The target was bacterial azurin: MQYDNNELTAPATCKEITVTLHHTGKLAKEAMGHNWVLVNTPDVAAVANAGMAAGLASNYVAAGDKRVLAATKVVGGGESTSVTFSTAALKKGGSYAYLCTFPGHYALMHGTFKFE

The starting nanobody, numbered sequentially along its chain, was: QVQLVESGGGSVQAGGSLRLSCAASGRTISDFVLAWFRQAPGKERENVAVIYWDGSFTYYAESVKGRFTISRDNAKNTVYLQMNSLKPEDTAVYYCAAIELTGKGGYPGDEYMYWGQGTQVTVSS

Co-folded model of the target and the binder:
């Protein structure tokens, strides 16, 4: 599944989803890293803040954060990464969001994930 | 559009200091990630330092840590690079860059990157 127009949609009949993130910038992951993190919509800010505190070594996702439904690792410019995750925890028509948890990014780098 | 103009380059003896400035015009850059890059003859352009919009996050290449300081003045629409304890290895053309994270096409990987034309820094032994 590729990101387009700040909205991603997967059919509720899917049991497994793969998301691929391509970083087309020029900076290393330490300076301008990106990841793709799926959460319930109310959890965006809390996951981003916990991720910032967890640091790059944890791919800016706090270890054991149960609010994280799926996450890629952090990649730098010119790199790509993927995550494959089960939809067992998702509800048809649920309210989901995805974001980048690199410090400062989530305010500008987020979108809606629809499971319909 | 954003136009970036570097200044403050020149020649200096090893151990000396220089302060580079990069003035932006066309738009305010207060929302942008600002960076300095350098390119020595025969080498690839490398990222030297990065500063985020509120200054809360910075990055430095290992080769310049402790010697170089990036800063920004959003009221003047300007980014700076203070270069201390200069070495001959720091000789390069220095470019400022401004990066807008909210590029078209959405998340992820959409960045618009604006470049200055560069300023020469020469460090003699």
């Amino acid at each position: 599944m590729q990101y387009d127009n700040n909205e991603l949609t997967a059919p509720a009949t899917c049991k497994e989803i793969t998301v691929t993130l391509h970083h087309t910038g020029k900076l290393a992951k330490e300076a301008m890293g990106h990841n793709w993190v799926l959460v319930n919509t109310p959890d965006v800010a809390a996951v981003a803040n916990a991720g910032m505190a967890a640091g790059l070594a944890s791919n800016y996702v706090a270890a054991g954060d149960k609010r994280v439904l799926a996450a890629t690792k952090v990649v730098g410019g010119g790199e790509s990464t993927s995550v494959t995750f089960s939809t067992a925890a998702l509800k048809k028509g649920g309210s989901y969001a995805y974001l980048c948890t690199f410090p400062g990014h989530y305010a500008l780098m987020h979108g809606t994930f629809k499971f319909e | 559009q954003v136009q970036l103009v570097e200044s403050g380059g020149g020649s200096v003896q090893a151990g000396g200091s220089l302060r580079l400035s990069c003035a932006a015009s066309g738009r305010t850059i207060s929302d942008f990630v600002l960076a300095w890059f350098r390119q020595a003859p025969g080498k690839e352009r490398e990222n030297v330092a990065v500063i985020y919009w509120d200054g809360s996050f910075t990055y430095y290449a290992e080769s310049v840590k402790g010697r170089f300081t990036i800063s920004r003045d959003n009221a003047k629409n300007t980014v700076y690079l203070q270069m201390n304890s200069l070495k001959p290895e720091d000789t390069a053309v220095y470019y400022c860059a401004a990066i807008e994270l909210t590029g078209k096409g959405g998340y992820p990987g959409d960045e618009y990157m604006y470049w200055g034309q560069g300023t020469q820094v020469t460090v003699s032994s």

All structures and binding effects described here were computed estimates, and only experiments could confirm them.

## Candidate 1

In p.Val50Trp + p.Pro108Val, the nanobody gave up a CDR2 valine resting on azurin's Leu27 and Ala31, and a CDR3 proline that only brushed the target. It was expected to be a much weaker binder than the starting design, which remained the incumbent. No reliable pose emerged; tryptophan may have been too bulky for the valine's space.

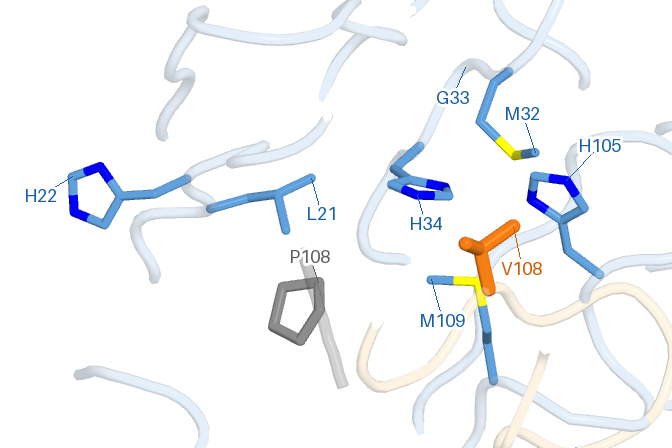
p.Pro108Val laid onto the earlier pose near azurin's Leu21, His34 and Met109, with the old side chain gray, the new one orange and target residues blue. In every panel, a dashed line is a polar contact in that particular model; some don't hold up in repeat predictions, and the text doesn't count them.

## Candidate 2

Next came p.Phe57Trp + p.Tyr59Asn + p.Gly105Phe + p.Pro108Arg. The two CDR2 aromatics had covered azurin's Glu30, Ala31 and Phe102, while the CDR3 pair contributed little contact. A much weaker binder was expected. Its placement was uncertain, so disruption of that aromatic cover was only one possible explanation.

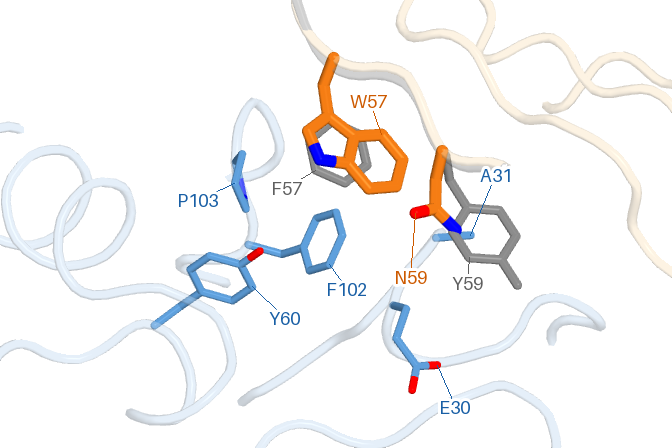
p.Phe57Trp + p.Tyr59Asn laid onto the earlier pose beside azurin's Glu30, Ala31 and Phe102.

## Candidate 3

p.Trp53Ser + p.Tyr59Trp altered CDR2 residues lying against azurin's Gly104 and its Glu30 and Ala31, respectively. This candidate was expected to be a weaker binder. It had no dependable pose, though serine would plausibly cover far less surface than the tryptophan it replaced.

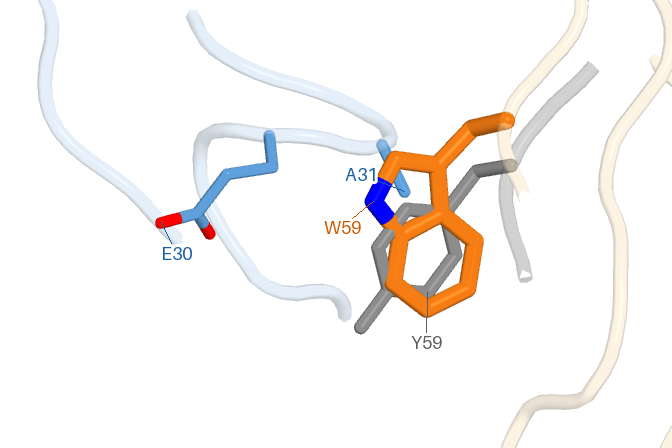
p.Tyr59Trp beside azurin's Glu30 and Ala31.

## Candidate 4

A single replacement, p.Met113Tyr, changed a CDR3 methionine that leaned on azurin's Lys26. The result was expected to be a much stronger binder and became the incumbent. Tyrosine lay against target Gly25 and Lys26 and hydrogen-bonded to the Lys26 backbone. Nanobody Tyr107, Pro108 and Trp115 also gained contacts. A broad ring with a polar tip probably suited this loop, offering both packing and a hydrogen bond.

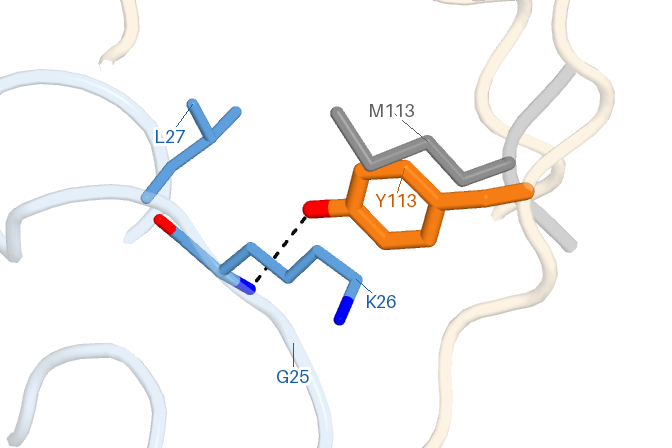
p.Met113Tyr beside azurin's Gly25, Lys26 and Leu27.

## Candidate 5

In p.Asp31Thr + p.Tyr107Val + p.Pro108Ile + p.Gly109Val, CDR1's Asp31 had no lasting contact. In CDR3, Tyr107 had touched azurin's Tyr3, Leu21 and His22, Pro108 a hydrophobic patch around its Trp36, and Gly109 had hydrogen-bonded to its Thr24. The expectation was a much weaker binder. Val109 kept the bonding and reached target Leu21, but Ile108 left the patch and Glu111 lost a backbone bond. Three consecutive β-branched residues may have distorted the loop.

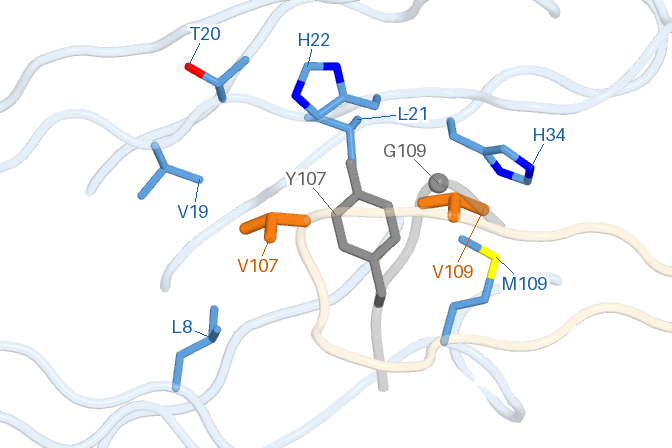
p.Gly109Val + p.Tyr107Val near azurin's Leu8, Leu21 and His22.

## Candidate 6

p.Tyr52Glu + p.Tyr107Lys replaced two tyrosines. The first, in CDR2, had touched azurin's Met32 and hydrogen-bonded to its Ala31 and His105; the second had contacted its Tyr3, Leu21 and His22. Expected to be a stronger binder, this became the incumbent. Glu52 kept the His105 bond, while Lys107 touched only target Tyr3. Nanobody Trp53 gained a bond to azurin's Gly104 backbone and packing against its Ala107 and Leu108. That better seating may have outweighed the lost contacts, but neither replacement was tested alone.

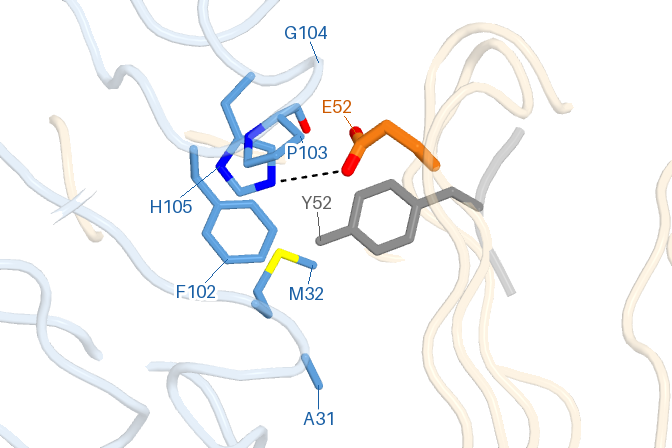
p.Tyr52Glu near azurin's Met32, Gly104 and His105.

## Candidate 7

With p.Ser56Gln + p.Gly109Gln, a CDR2 serine grazing azurin's Gly104 changed alongside the glycine bonded to its Thr24. The pair was expected to give a weaker binder. Gln56 found no steady partner, and Gln109 packed along target Leu21 to His23 but lost the backbone-to-backbone bond with Thr24. Nanobody Trp53 also lost its hydrogen bond, suggesting that the added bulk shifted the fit.

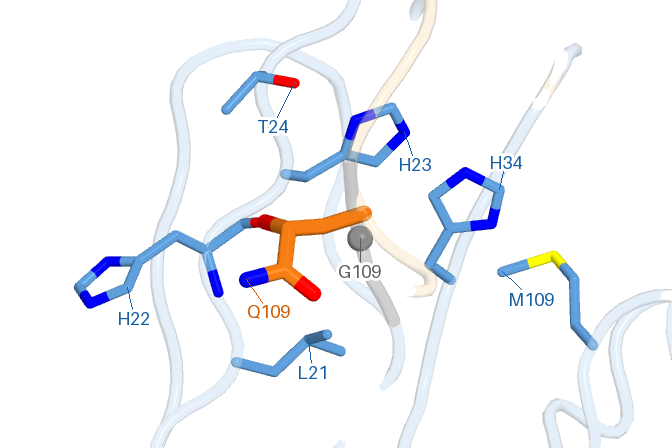
p.Gly109Gln beside azurin's Leu21, His22, His23 and Thr24.

## Candidate 8

The replacements were p.Phe57Arg + p.Gly106Pro + p.Pro108Phe + p.Tyr113Glu. Phe57 had rested on azurin's Phe102 and Pro103, Pro108 on its Tyr3 and Tyr98, and Tyr113 on its Gly25 and Lys26; Gly106 was marginal. This was expected to be a much weaker binder. No pose was trustworthy, but exchanging two interface rings for charged groups was a plausible cause.

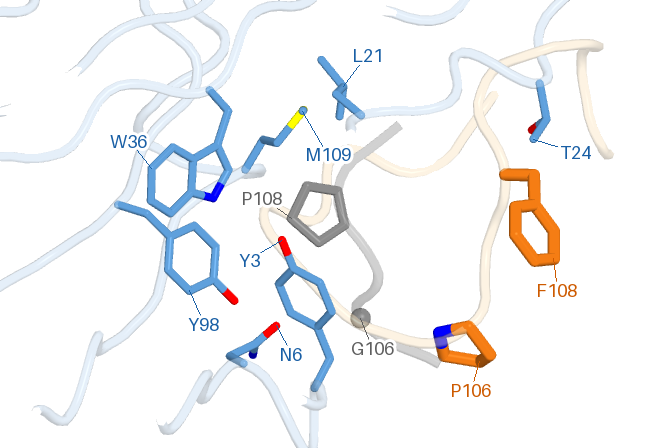
p.Pro108Phe + p.Gly106Pro laid onto the earlier pose near azurin's Tyr3, Asn6 and Tyr98.

## Candidate 9

p.Glu52Thr + p.Gly109Glu changed the nanobody's hydrogen-bonding partners for azurin's His105 and Thr24. A much weaker binder was the expected result. Thr52 merely skimmed target Pro103, apparently unable to reach the histidine. Glu109 kept one bond to Thr24, but its backbone pairing disappeared, as did Glu111's bond to that residue. Two anchors therefore seemed to loosen together.

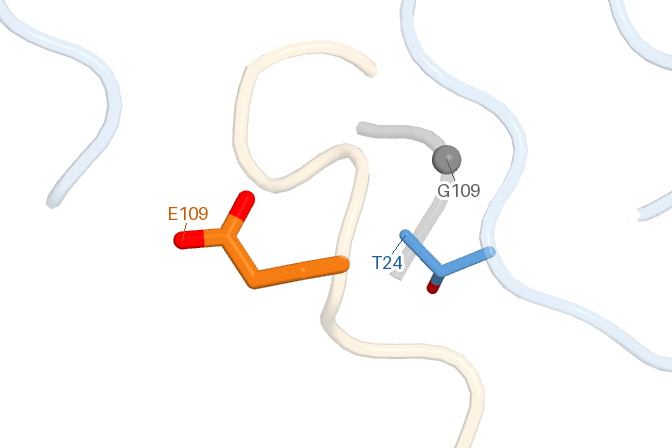
p.Gly109Glu beside azurin's Thr24, with the old binder laid onto the new pose.

## Candidate 10

p.Lys104Arg exchanged a CDR3 lysine that had no steady target contact. The candidate was expected to be an about equally strong binder, and the incumbent stayed. Arginine found no partner either, although nanobody Leu101 picked up azurin's Met109. Keeping the same charge away from the interface probably changed little.

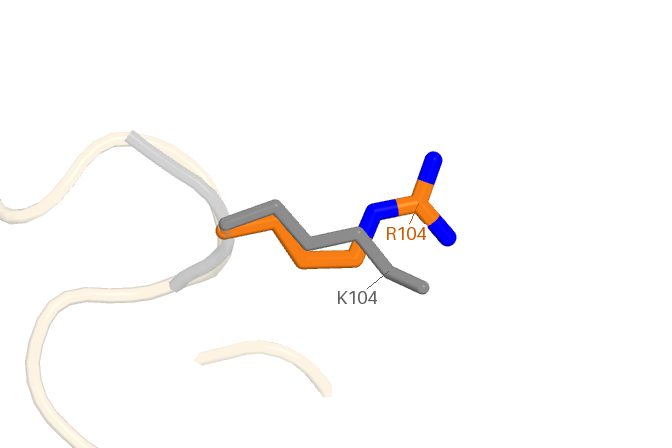
p.Lys104Arg, with no target residue close enough to draw.

## Candidate 11

In p.Phe57Val + p.Gly109Ser + p.Asp110Asn + p.Glu111Asp, Phe57 had covered azurin's Phe102 and Pro103. The CDR3 trio had run past its Thr24, with Glu111 also bonding to its His34. The combination was expected to be a much weaker binder. Without a credible pose, the smaller hydrophobe and the altered loop were both possible causes.

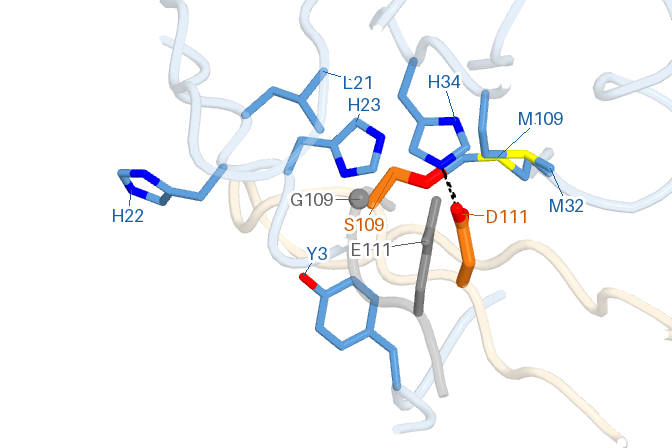
p.Glu111Asp + p.Gly109Ser near azurin's His23, Met32 and His34.

## Candidate 12

p.Glu111Leu alone replaced the glutamate that touched azurin's Gly25 and hydrogen-bonded to its Thr24 and His34. It was expected to be a much weaker binder, and no reliable pose was found. Leucine's side chain cannot hydrogen-bond, so losing the link to His34 was the likely reason.

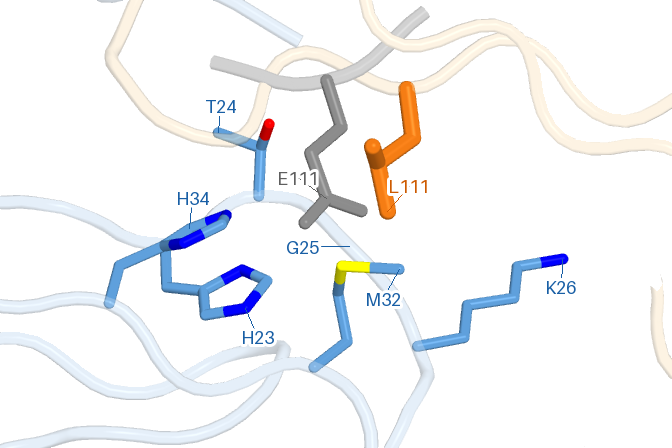
p.Glu111Leu near azurin's Thr24, Gly25 and His34.

## Candidate 13

Before p.Asp31Met + p.Thr102Ser + p.Pro108Leu + p.Tyr112Glu, Asp31 had grazed azurin's Leu108, Thr102 had touched its Met109, and Pro108 its Tyr3 and Tyr98; Tyr112 had no steady contact. This candidate was expected to be a stronger binder and took over as incumbent. Nanobody Leu108 nestled among target Leu21, Trp36, Tyr98, Leu99 and Met109, and Met31 packed against target Leu108. Ser102 made only glancing contact and Glu112 none that lasted. Better hydrophobic coverage probably helped, though no replacement was isolated.

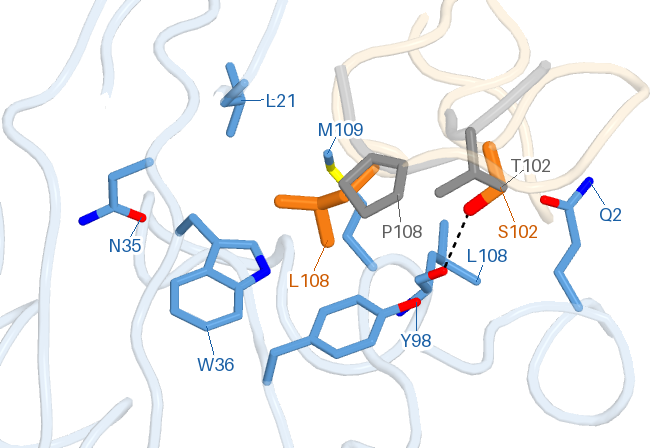
p.Pro108Leu + p.Thr102Ser near azurin's Leu21, Trp36, Tyr98 and Met109.

## Candidate 14

p.Trp53Leu + p.Leu101Lys + p.Gly106Ser + p.Tyr113Phe changed the residues bonded to azurin's Gly104 and Lys26 backbones, a leucine against its Met32, His105 and Met109, and a glycine skimming its Asn6. The outcome was expected to be a much weaker binder. Leu53 and Phe113 retained some packing but could not supply those hydrogen bonds, and Lys101 touched only target Met109. Any of these losses could have contributed.

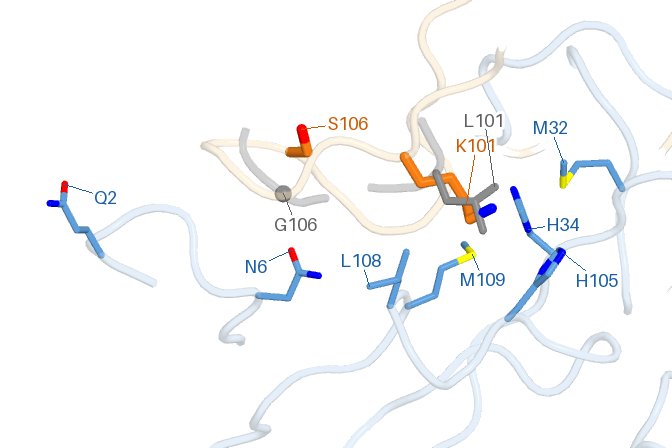
p.Leu101Lys + p.Gly106Ser near azurin's Asn6, Met32, His105 and Met109.

## Candidate 15

All of p.Leu101Trp + p.Ser102Val + p.Gly103Glu + p.Glu111Asp lay in CDR3. Leu101 had contacted azurin's Met32, His105 and Met109, and Glu111 its Thr24, Gly25 and His34; the other two contributed little. Here a much weaker binder was expected. Asp111 preserved the hydrogen bonds and Glu103 added one to target Tyr98. However, Trp101 left target Met32 and His105, and nanobody Leu108 lost target Tyr98 and Met109, suggesting that disturbed packing outweighed the new polar contacts.

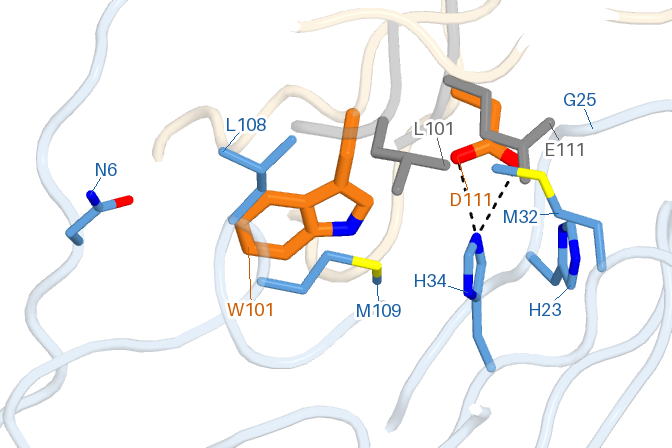
p.Glu111Asp + p.Leu101Trp near azurin's Met32, His34 and Met109.

## Candidate 16

p.Val33Trp + p.Gly103Ala + p.Gly109Lys + p.Asp110Glu involved a CDR1 valine on azurin's Met32, a glycine without steady contacts, and the pair beside its Thr24. This set was expected to make a much weaker binder. Trp33 and Ala103 gained packing, but nanobody residues 109 and 111 lost their bonds to target Thr24, and Glu52 lost its bond to target His105. The larger side chains may have pushed these partners apart.

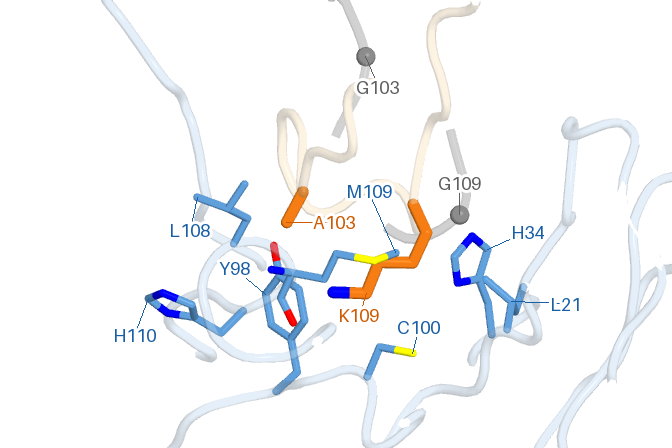
p.Gly109Lys + p.Gly103Ala near azurin's Leu21, Met109 and His110.

## Candidate 17

p.Glu52Leu + p.Leu108Phe + p.Glu111Phe + p.Tyr113Phe replaced the partners of azurin's His105, Trp36 patch, His34 and Lys26, respectively. It was expected to be a much weaker binder. Leu52 and Phe113 packed without hydrogen-bonding, Phe111 had no steady contact, and Phe108 lost target Trp36 and Tyr98. Extra hydrophobic surface apparently could not substitute for the polar anchors.

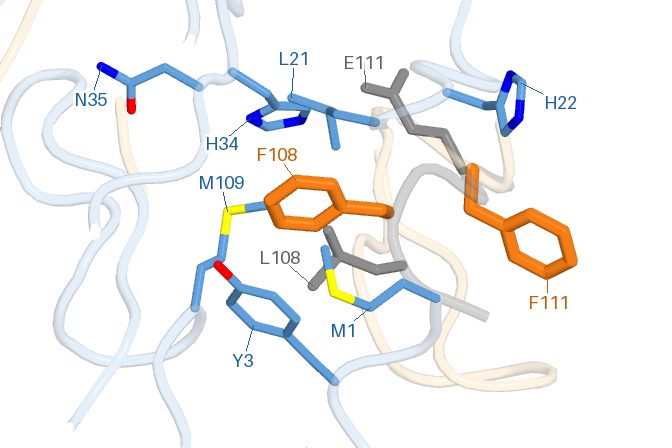
p.Leu108Phe + p.Glu111Phe near azurin's Leu21, His34 and Met109, with the old binder laid onto the new pose.

## Candidate 18

p.Leu101Lys was tried alone, replacing the leucine against azurin's Met32, His105 and Met109. A much weaker binder was expected. The nanobody adopted a different pose, with lysine just brushing target Ala107. Burying a charge between two methionines was probably too costly.

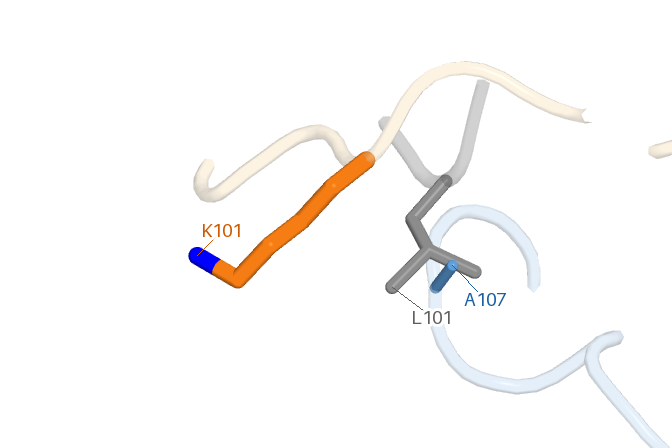
p.Leu101Lys near azurin's Ala107, with the old binder laid onto the new pose.

## What the predictions favored

Candidate 13, carrying the replacements from candidates 4 and 6, was the best overall. It had a confidently modelled interface and was expected to be a much stronger binder than the start: QVQLVESGGGSVQAGGSLRLSCAASGRTISMFVLAWFRQAPGKERENVAVIEWDGSFTYYAESVKGRFTISRDNAKNTVYLQMNSLKPEDTAVYYCAAIELSGKGGKLGDEEYYWGQGTQVTVSS

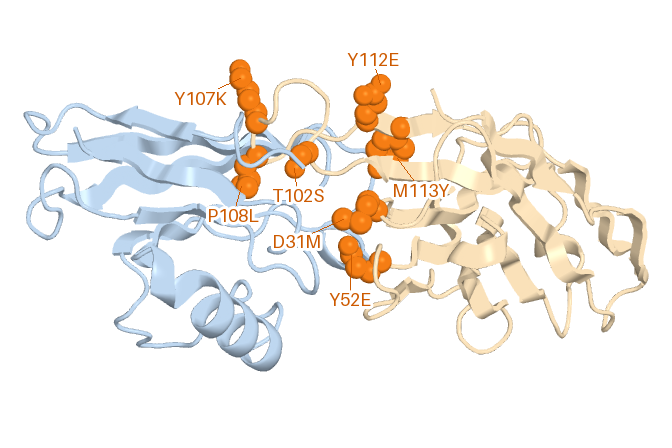
The final complex, with azurin pale blue, the nanobody pale orange and side chains differing from the start as orange spheres.

The predictions favored hydrophobic packing held in place by hydrogen bonds. Single replacements gave the clearest evidence, supporting nanobody Tyr113 against azurin's Gly25 and Lys26, a hydrogen-bonding acid at 111 facing its His34, and leucine at 101 against its Met32 and Met109.

Combined replacements suggested keeping nanobody Leu108 in azurin's Trp36 patch, Gly109 paired with its Thr24, Glu52 bonded to its His105, and Trp53 against its Gly104 backbone. Nanobody Phe57 and Tyr59 supplied aromatic cover for target Ala31 and nearby residues, while Val50 packed against target Leu27.

The predictions argued against lysine at nanobody position 101 and a nonpolar side chain at 111. Less directly, they discouraged adding a side chain at 109 or trading hydrogen-bonding groups for hydrophobic bulk.